Minibinder design against a Caldilineaceae nucleotidyltransferase family protein

The site on this nucleotidyltransferase family protein from a Caldilineaceae bacterium posed a problem of mixed chemistry. Acidic and basic side chains lay among aromatic and aliphatic ones, so a binder had to cover greasy surface without stranding charged groups away from water. Structures and binding effects alike came from evaluating computer-modelled interfaces, and none was measured.

Target sequence: MDNMYALSGLPQNSDKFIRLIAFFKSILELCAELGIEPILDGSLALFVYTGNNALNVNDVDLSCPEADFQPLMTALNQRGISYRLREWHVLQVLQDDLKVEFSAIEHWLQNIPLTVNTLQIDHYAVRMMSLSSLREFYRLAVLDRASKSEPNEQRKLADLKRKHALLQHAQESP

Starting binder sequence: MSEREKKKLRKKLEKLFDEILKRFGPDFSEYKKMMMKLFFKRKLEKMSVEELKELIRKMEERYFG

This is the structural model for those sequences.
Amino acid sequence: MDNMYALSGLPQNSDKFIRLIAFFKSILELCAELGIEPILDGSLALFVYTGNNALNVNDVDLSCPEADFQPLMTALNQRGISYRLREWHVLQVLQDDLKVEFSAIEHWLQNIPLTVNTLQIDHYAVRMMSLSSLREFYRLAVLDRASKSEPNEQRKLADLKRKHALLQHAQESP
Amino acid sequence: MSEREKKKLRKKLEKLFDEILKRFGPDFSEYKKMMMKLFFKRKLEKMSVEELKELIRKMEERYFG
């Protein structure tokens, strides 16, 4: 079932977040012109579902078919927008300290049951990884990290467990 | 015995992948790095001993060689 969410509230890094969202909107406009419909995941999706103002949202994580990368890069070049096509099927779109990252769906998201919700930002309707899909991703991430004993890995594990717990308390529908 | 050798090779590949991400992808988001790692681990579970050995050789050559 598709649900509609709205972006409300501010995370801990509110000043950067405001600039990040403005940049993200400009990329959404570009995607709409190209007929590209990315799926939002990562920390922005986490913030939308949880509303927790202690979180940081430092970049935007998107997924799309890899075939969309070339038309994106062509349009980015035409508009003078900086980007880096990385190894491992990631396209990074850059402005100052802001980053919007596209990952190729067929390489990175085939191993989870992917369903989507919708995030409404102004007049844009953006597909977003569903709460159940995002919960499964963080569950797997916690399991993977739990097998490591290094002190730095323990801090990362604690952070992942906190994020997973926040998702468990989030409501399936707004 | 083959499963024990596969387990050793998969653990070696996981460590190699972590080092590659650290050296060549430090600016990927933490979310993205975790996504890449989970996919990589699932891929390794489907490989034979011979495929795992060849992957180690290819990754070492491409990123460290």
């Amino acid at each position: 079932m598709d649900n509609m969410y709205a972006l409300s509230g501010l995370p801990q890094n509110s000043d950067k977040f405001i600039r990040l969202i403005a940049f993200f909107k400009s990329i959404l406009e570009l995607c709409a012109e190209l007929g590209i419909e990315p799926i939002l995941d990562g920390s922005l999706a986490l913030f939308v579902y949880t509303g927790n103002n202690a979180l940081n949202v430092n970049d935007v994580d998107l997924s799309c078919p890899e075939a969309d990368f070339q038309p994106l890069m062509t349009a980015l070049n035409q508009r003078g927008i900086s980007y880096r096509l990385r190894e491992w099927h990631v396209l990074q779109v850059l402005q100052d300290d802001l980053k919007v990252e596209f990952s190729a769906i067929e390489h990175w998201l085939q191993n989870i049951p992917l369903t989507v919700n919708t995030l409404q930002i102004d007049h844009y309707a953006v597909r977003m990884m569903s709460l159940s899909s995002l919960r499964e991703f963080y569950r797997l991430a916690v399991l993977d990290r739990a097998s490591k004993s290094e002190p730095n890995e323990q801090r990362k594990l604690a952070d992942l467990k906190r994020k997973h717990a926040l998702l468990q308390h989030a409501q399936e529908s707004p | 015995m083959s499963e024990r050798e596969k387990k050793k090779l998969r653990k070696k590949l996981e460590k190699l992948f972590d080092e590659i991400l650290k050296r060549f992808g430090p600016d990927f988001s933490e979310y993205k790095k975790m996504m890449m790692k989970l996919f990589f681990k699932r891929k390794l579970e489907k490989m034979s001993v011979e495929e795992l050995k060849e992957l180690i050789r290819k990754m070492e050559e491409r990123y460290f060689g």

The 65-residue binder had three helices. Helix 2 and the loop before it supplied most of the contacts, with helices 1 and 3 flanking target W88. Each mutant was compared with the parent, meaning the best design up to that point. Changes always refer to binder residues.

F28→L + Y31→G made predicted binding far weaker. In the loop, F28 had lain against target R86, W88, V90 and Q92, of which leucine reached only W88. In helix 2, Y31 had hydrogen-bonded to target D41 and fitted against target D41, G42, D61, F137 and Y138, while glycine merely grazed F137. Both lost rings probably mattered, and glycine may also have loosened the helix. The starting design remained the parent.

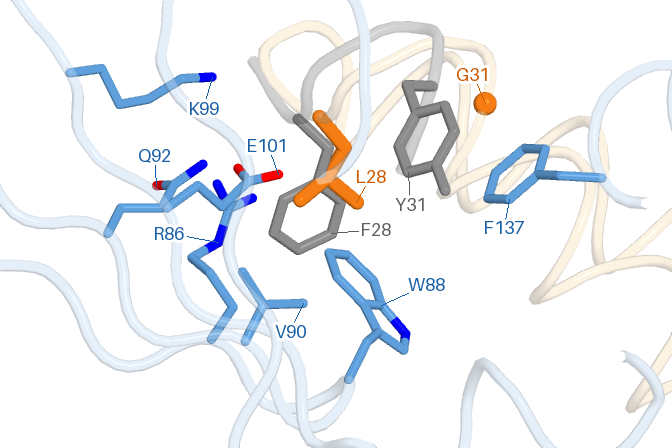
F28→L + Y31→G near target R86, W88, V90 and F137, with old side chains gray, new ones orange and target residues blue. The close-ups each come from a single predicted structure, whose polar contacts are dashed; the text goes by what most predictions agree on, which may be fewer bonds.

In the D18→E + K37→R mutant, modelled recognition of the target was about equal to the parent's. The helix 1 glutamate lost the salt bridge that D18 had made with target K148. In helix 2, arginine traded an unfavorable proximity to target K148 for one to target R145. The salt bridge therefore seemed dispensable, and the mutant was not kept.

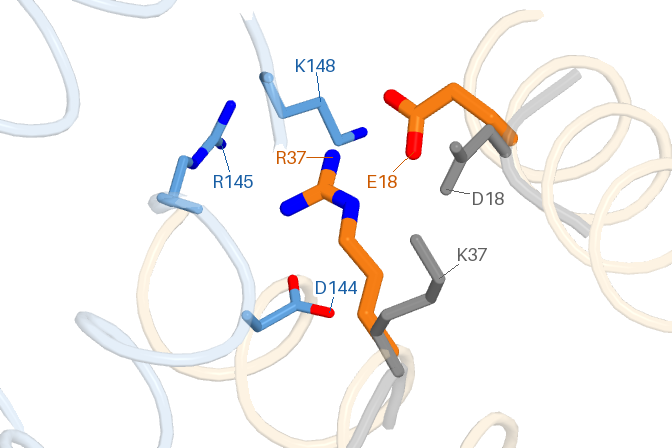
D18→E + K37→R near target D144, R145 and K148.

F28→W + R42→T weakened predicted affinity and was discarded. Tryptophan retained target R86 and W88 but left V90 and Q92, suggesting that a larger ring fitted less well. In helix 2, threonine still touched and hydrogen-bonded to target N111, though arginine's bond had been to the backbone. New contacts from binder F17 and F39 did not compensate.

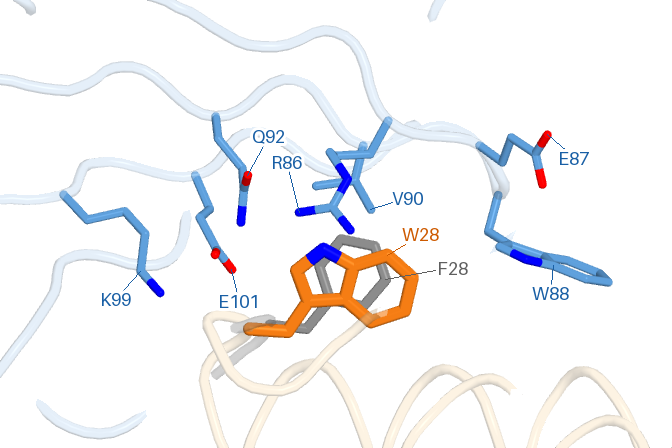
F28→W among target R86, W88, V90 and Q92.

With L21→Y + S29→Y, engagement with the target was predicted to be severely impaired. L21 in helix 1 had rested on target W88, and S29 in the loop had hydrogen-bonded to target D61. The mutant could not be placed reliably on the target, so crowding by either tyrosine was only a guess. The parent stayed.

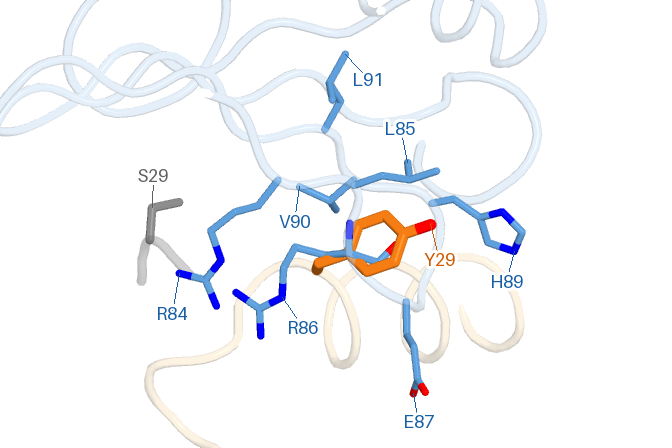
S29→Y, with the mutant laid onto the parent's pose, shown with target R84, R86, E87 and V90.

Once I20→V + L38→E was introduced, the modelled binder held the target much more loosely. Valine in helix 1 preserved the contact with target W88. L38 in helix 2 had covered target F137, L140 and A141, whereas glutamate touched only L140. A carboxylate on this nonpolar patch, near acidic target D144, was the likelier reason for the mutant's rejection.

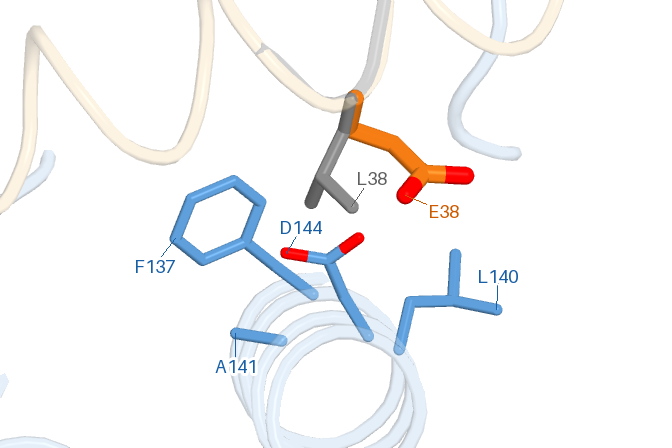
L38→E beside target F137, L140, A141 and D144.

M36→Q + R62→H made computed binding much weaker and was dropped. M36 in helix 2 had nestled against target W88 and W108, and R62 in helix 3 had formed a salt bridge with target E87. No dependable bound arrangement emerged, though a polar amide would plausibly suit the tryptophans less well than methionine.

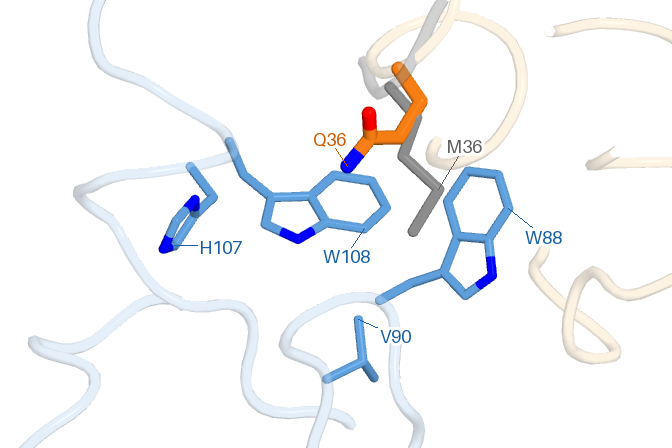
M36→Q near target W88, V90 and W108.

In the S29→R + M36→Y mutant, predicted recognition was far poorer than in the parent, which was retained. Larger side chains replaced both the serine bonded to target D61 and the flexible methionine on target W88 and W108. Either might have been too bulky, but the binder's position was too uncertain to tell.

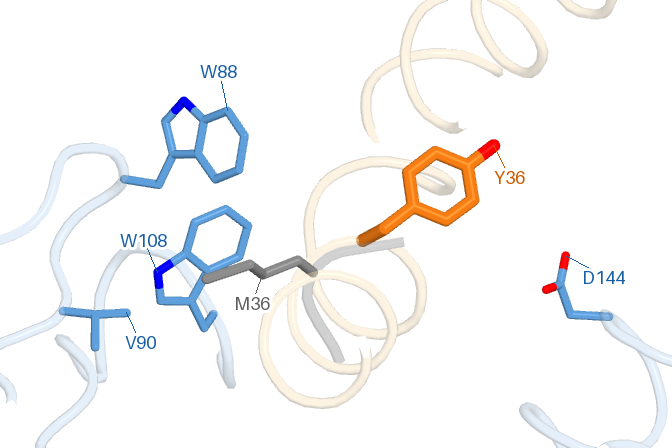
M36→Y, with the mutant laid onto the parent's pose, near target W88, V90 and W108.

F39→H + R62→M left predicted affinity essentially as it was. Histidine in helix 2 kept the ring contacts with target H107 and W108, lost N111, and added a hydrogen bond to the H107 backbone. Methionine gave up the salt bridge to target E87. Unless the effects cancelled, position 39 tolerated a polar ring and that bridge contributed little. Neither change was carried forward.

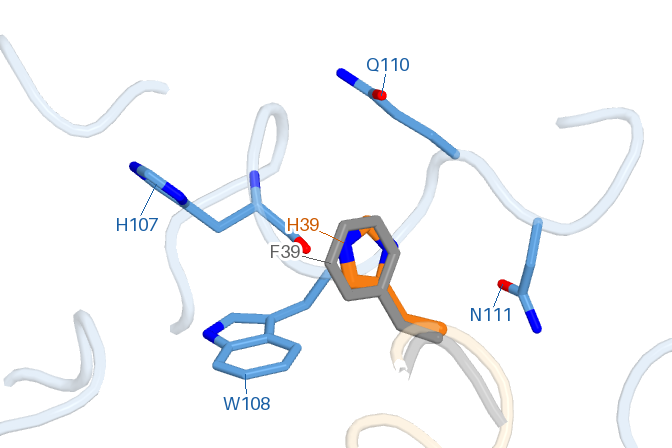
F39→H beside target H107, W108 and N111.

With F28→I + S29→R, the binder's engagement was expected to be badly impaired, and the mutant was set aside. These adjacent changes removed the ring lying across target R86, W88, V90 and Q92 and the hydroxyl bonded to target D61. Arginine could in principle have paired with that aspartate, but the model settled on no trustworthy placement.

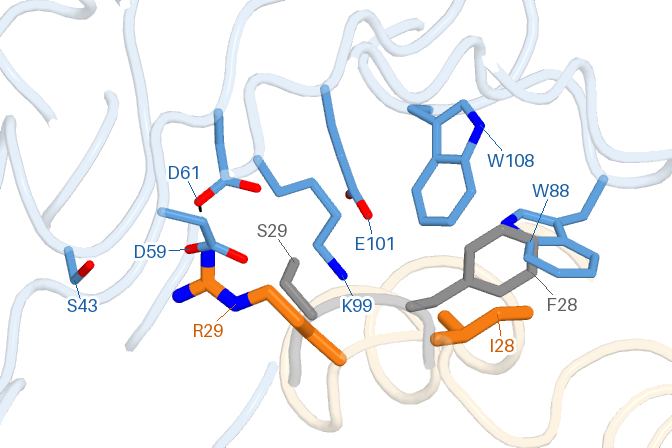
F28→I + S29→R near target D59, D61, W88 and E101.

Once it carried S29→Y + Y63→V, the binder was predicted to hold the target far more loosely, so the parent stood. Y63 in helix 3 had hydrogen-bonded to target E87 and W88, which a valine side chain cannot do. The new contacts could not be established, as with every earlier enlargement of S29, hinting that space near target D61 was tight.

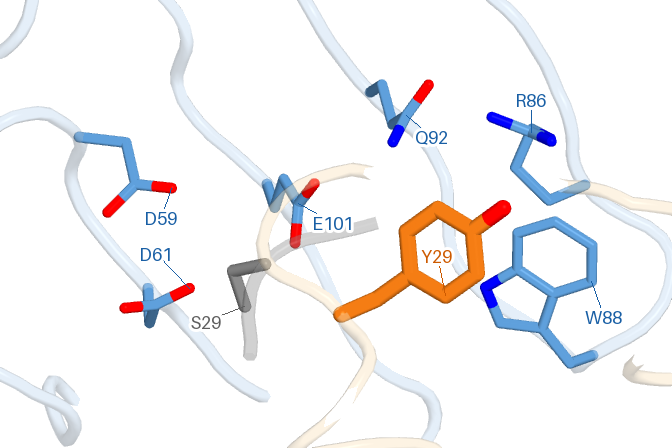
S29→Y near target D59, D61 and E101.

G25→F + K37→A made predicted binding stronger. G25 in the loop had only brushed target R86, whereas phenylalanine spread over target R86, E87 and W88. Alanine made no lasting contact but removed a positive charge near target K148. Binder F17 moved onto target W88 as I20 and L21 left it, and binder F24 lost its backbone bond to target R86. Added surface coverage and reduced repulsion could both have helped. This mutant became the parent.

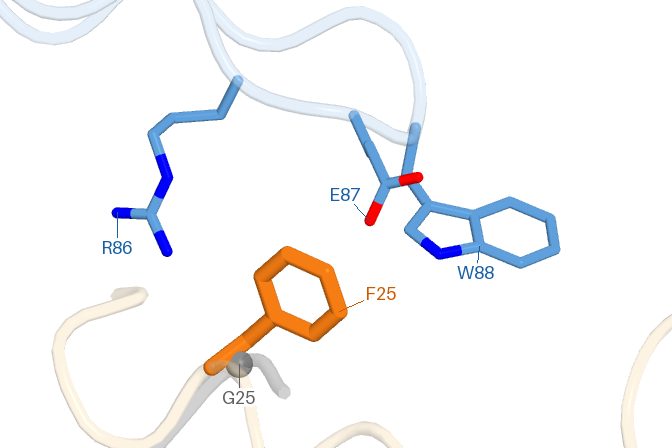
G25→F against target R86, E87 and W88.

In the D27→E + S29→P mutant, computed recognition was much poorer than in the new parent. D27 in the loop had formed salt bridges with target R84 and R86 and a hydrogen bond with Q92, and the longer glutamate lost R84 and Q92. Proline, lacking both a hydroxyl and a backbone NH, lost serine's bonds to target D61 and E101. The loop appeared to depend on precise polar geometry, and the mutant was rejected.

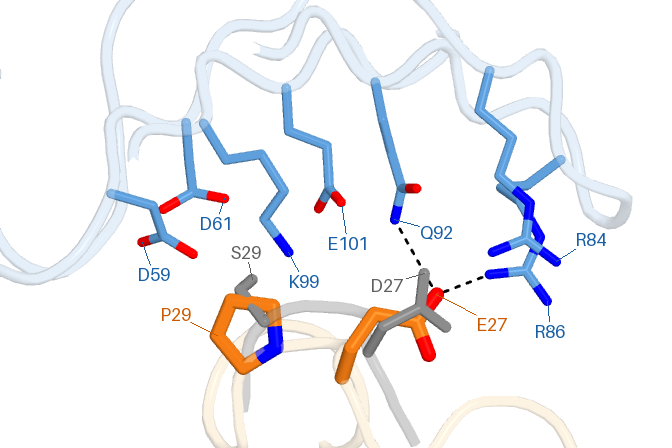
D27→E + S29→P among target D61, R84, R86, Q92 and E101.

D27→S + Y31→N lowered predicted affinity and was not kept. Serine still hydrogen-bonded to target R86 and Q92 but could not form salt bridges. Asparagine preserved the hydrogen bond to target D41 and contact with G42 and F137, while losing D61 and Y138. Hydrogen bonds alone apparently did not replace the charge and the ring together.

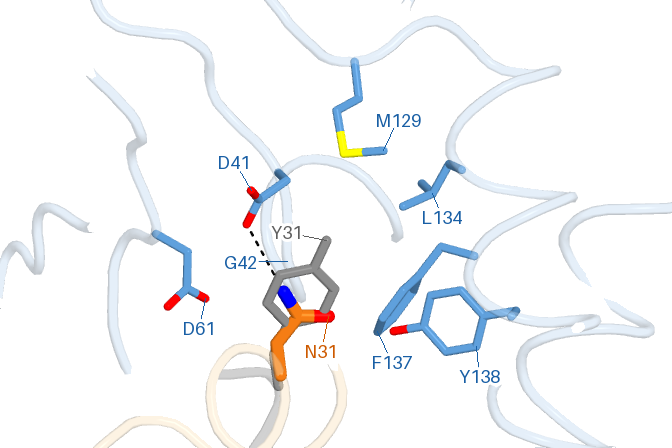
Y31→N near target D41, G42, D61, F137 and Y138.

With F39→L + Y63→P, modelled engagement was impaired, leaving the parent in place. Leucine touched target W108 but no longer H107 or N111. Proline lost the hydrogen bonds to target E87 and W88, and neighboring binder R62 lost its salt bridge. Reduced coverage or a disturbed end of helix 3 could each have been responsible.

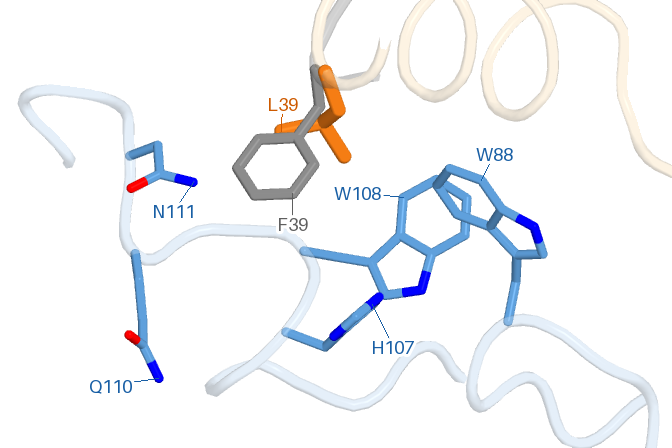
F39→L beside target H107, W108 and N111.

Once S29→E + M34→I was introduced, the binder held the target more loosely in the prediction. Glutamate abandoned the bonds to target D61 and E101 and sat against target D59, a like charge. In helix 2, isoleucine kept target F137 and L160 and exchanged Y138 for A141, which looked the milder change. A new salt bridge from binder E30 to target K156 did not make up the loss, and the mutant was dropped.

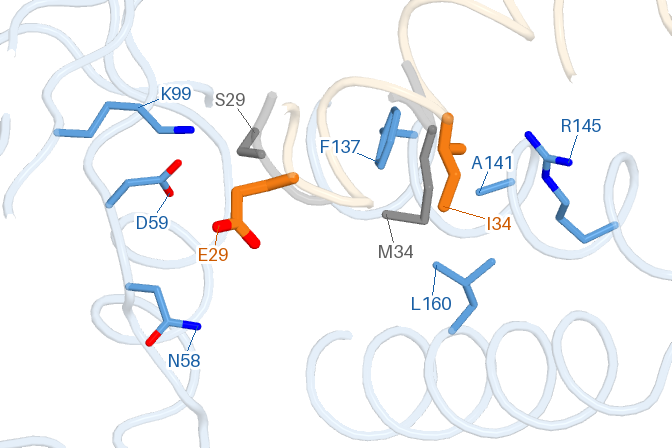
S29→E + M34→I near target D59, F137, A141 and L160.

F28→A + K32→I made predicted binding far weaker, and both changes were discarded. Alanine left target R86, V90 and Q92 and touched only W88. K32 in helix 2 had formed salt bridges with target D61 and E101 and a hydrogen bond with S103, whereas isoleucine reached only V90. Binder F17 and F25 also lost contacts, suggesting that the whole region had shifted.

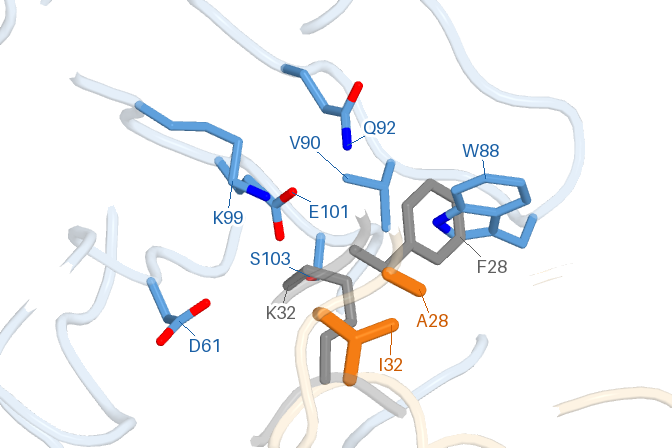
F28→A + K32→I near target D61, V90, Q92, E101 and S103.

In the F28→K + R62→V mutant, expected recognition was far poorer than in the parent, which was retained. Lysine hydrogen-bonded to the target E87 backbone but replaced the ring contacts with a positive charge beside target R86. Valine lost the E87 salt bridge. Since that bridge had seemed expendable earlier, the lysine was the stronger suspect.

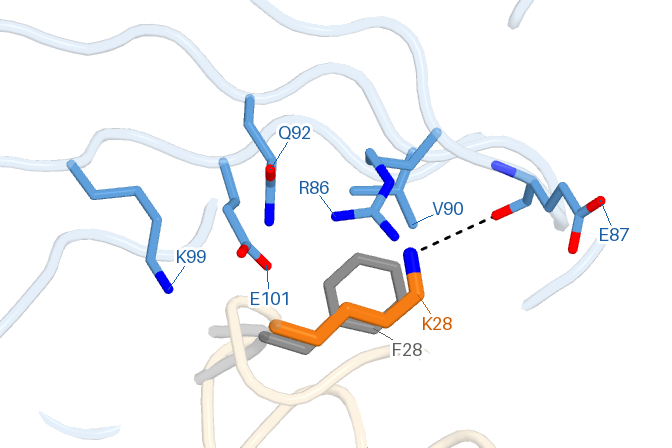
F28→K near target R86, E87, V90 and Q92.

K32→M + R42→F improved predicted affinity, and this mutant became the parent. Methionine gave up lysine's salt bridges and hydrogen bond but still lay along target E101 and S103, and added V90. Unlike the branched isoleucine, it kept much of lysine's reach, perhaps at a lower cost of shedding water. Phenylalanine rested on target N111 without arginine's backbone bond. Binder F17 and K43 gained contact with target W108, and F39 with L109, while Y31 lost Y138. Broader nonpolar contact may explain the gain, but neither change was tested alone.

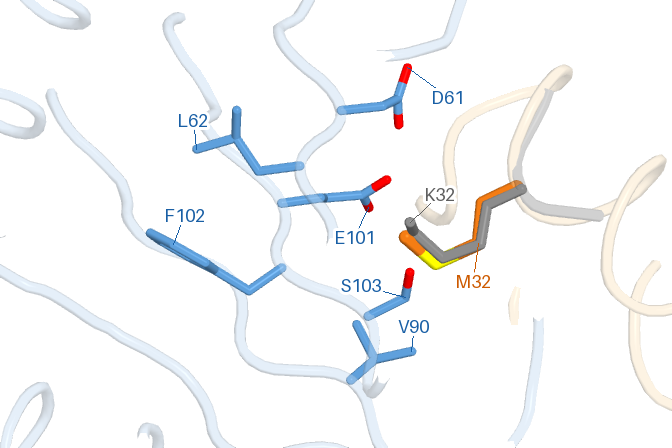
K32→M near target D61, V90, E101 and S103.

With K22→D + F28→L, engagement was predicted to be impaired, and the parent was kept. K22 in helix 1 had only skimmed target E153, and aspartate made no persistent contact. Leucine lost target R86 and made only glancing contact with V90, Q92, K99 and E101. Losing the ring was the more probable cause.

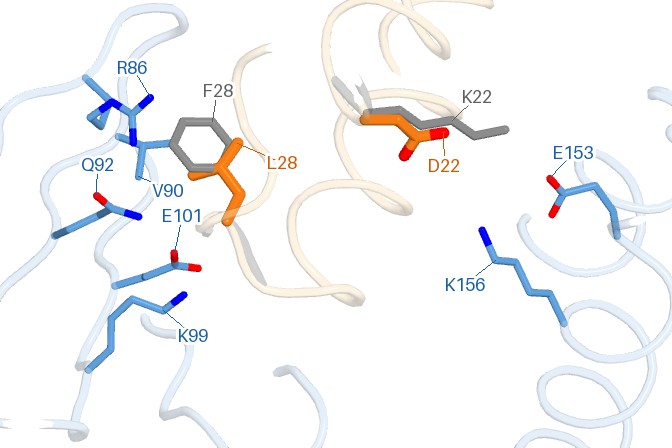
K22→D + F28→L near target R86, V90, Q92 and E153.

The best design overall carried G25→F + K32→M + K37→A + R42→F. Its predicted binding was far better than that of the starting design, and its interface was modelled with confidence.

Final binder sequence: MSEREKKKLRKKLEKLFDEILKRFFPDFSEYMKMMMALFFKFKLEKMSVEELKELIRKMEERYFG

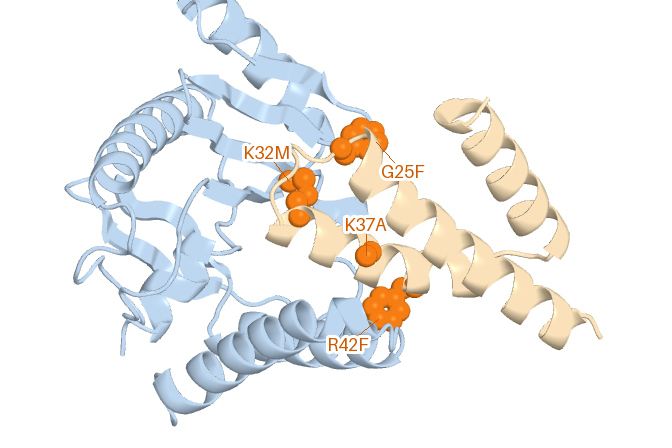
The final complex, with the target pale blue, the binder pale orange and side chains that differ from the start as orange spheres.

Because changes came in pairs, single-position preferences remained inferences. In the binder's loop, the predictions favored phenylalanines at 25 and 28 over the target surface from R86 to Q92, aspartate at 27 facing target R84 and R86, and a small serine at 29 bonded to target D61 and E101. Every mutant that replaced F28 or S29 fared worse. Along helix 2, they favored tyrosine at 31 by target D41, methionines at 32 and 36, nonpolar residues at 34, 35 and 38 around target F137, and rings at 39 and 42 near target W108 and N111. Alanine at 37 and tyrosine at 63 completed the preferred set, while the salt bridges from binder D18 and R62 appeared optional. The predictions argued against bulk or proline at 29, acids at 29 or 38, positive charge at 28 and possibly 37, and trimming the aromatic side chains that covered the site.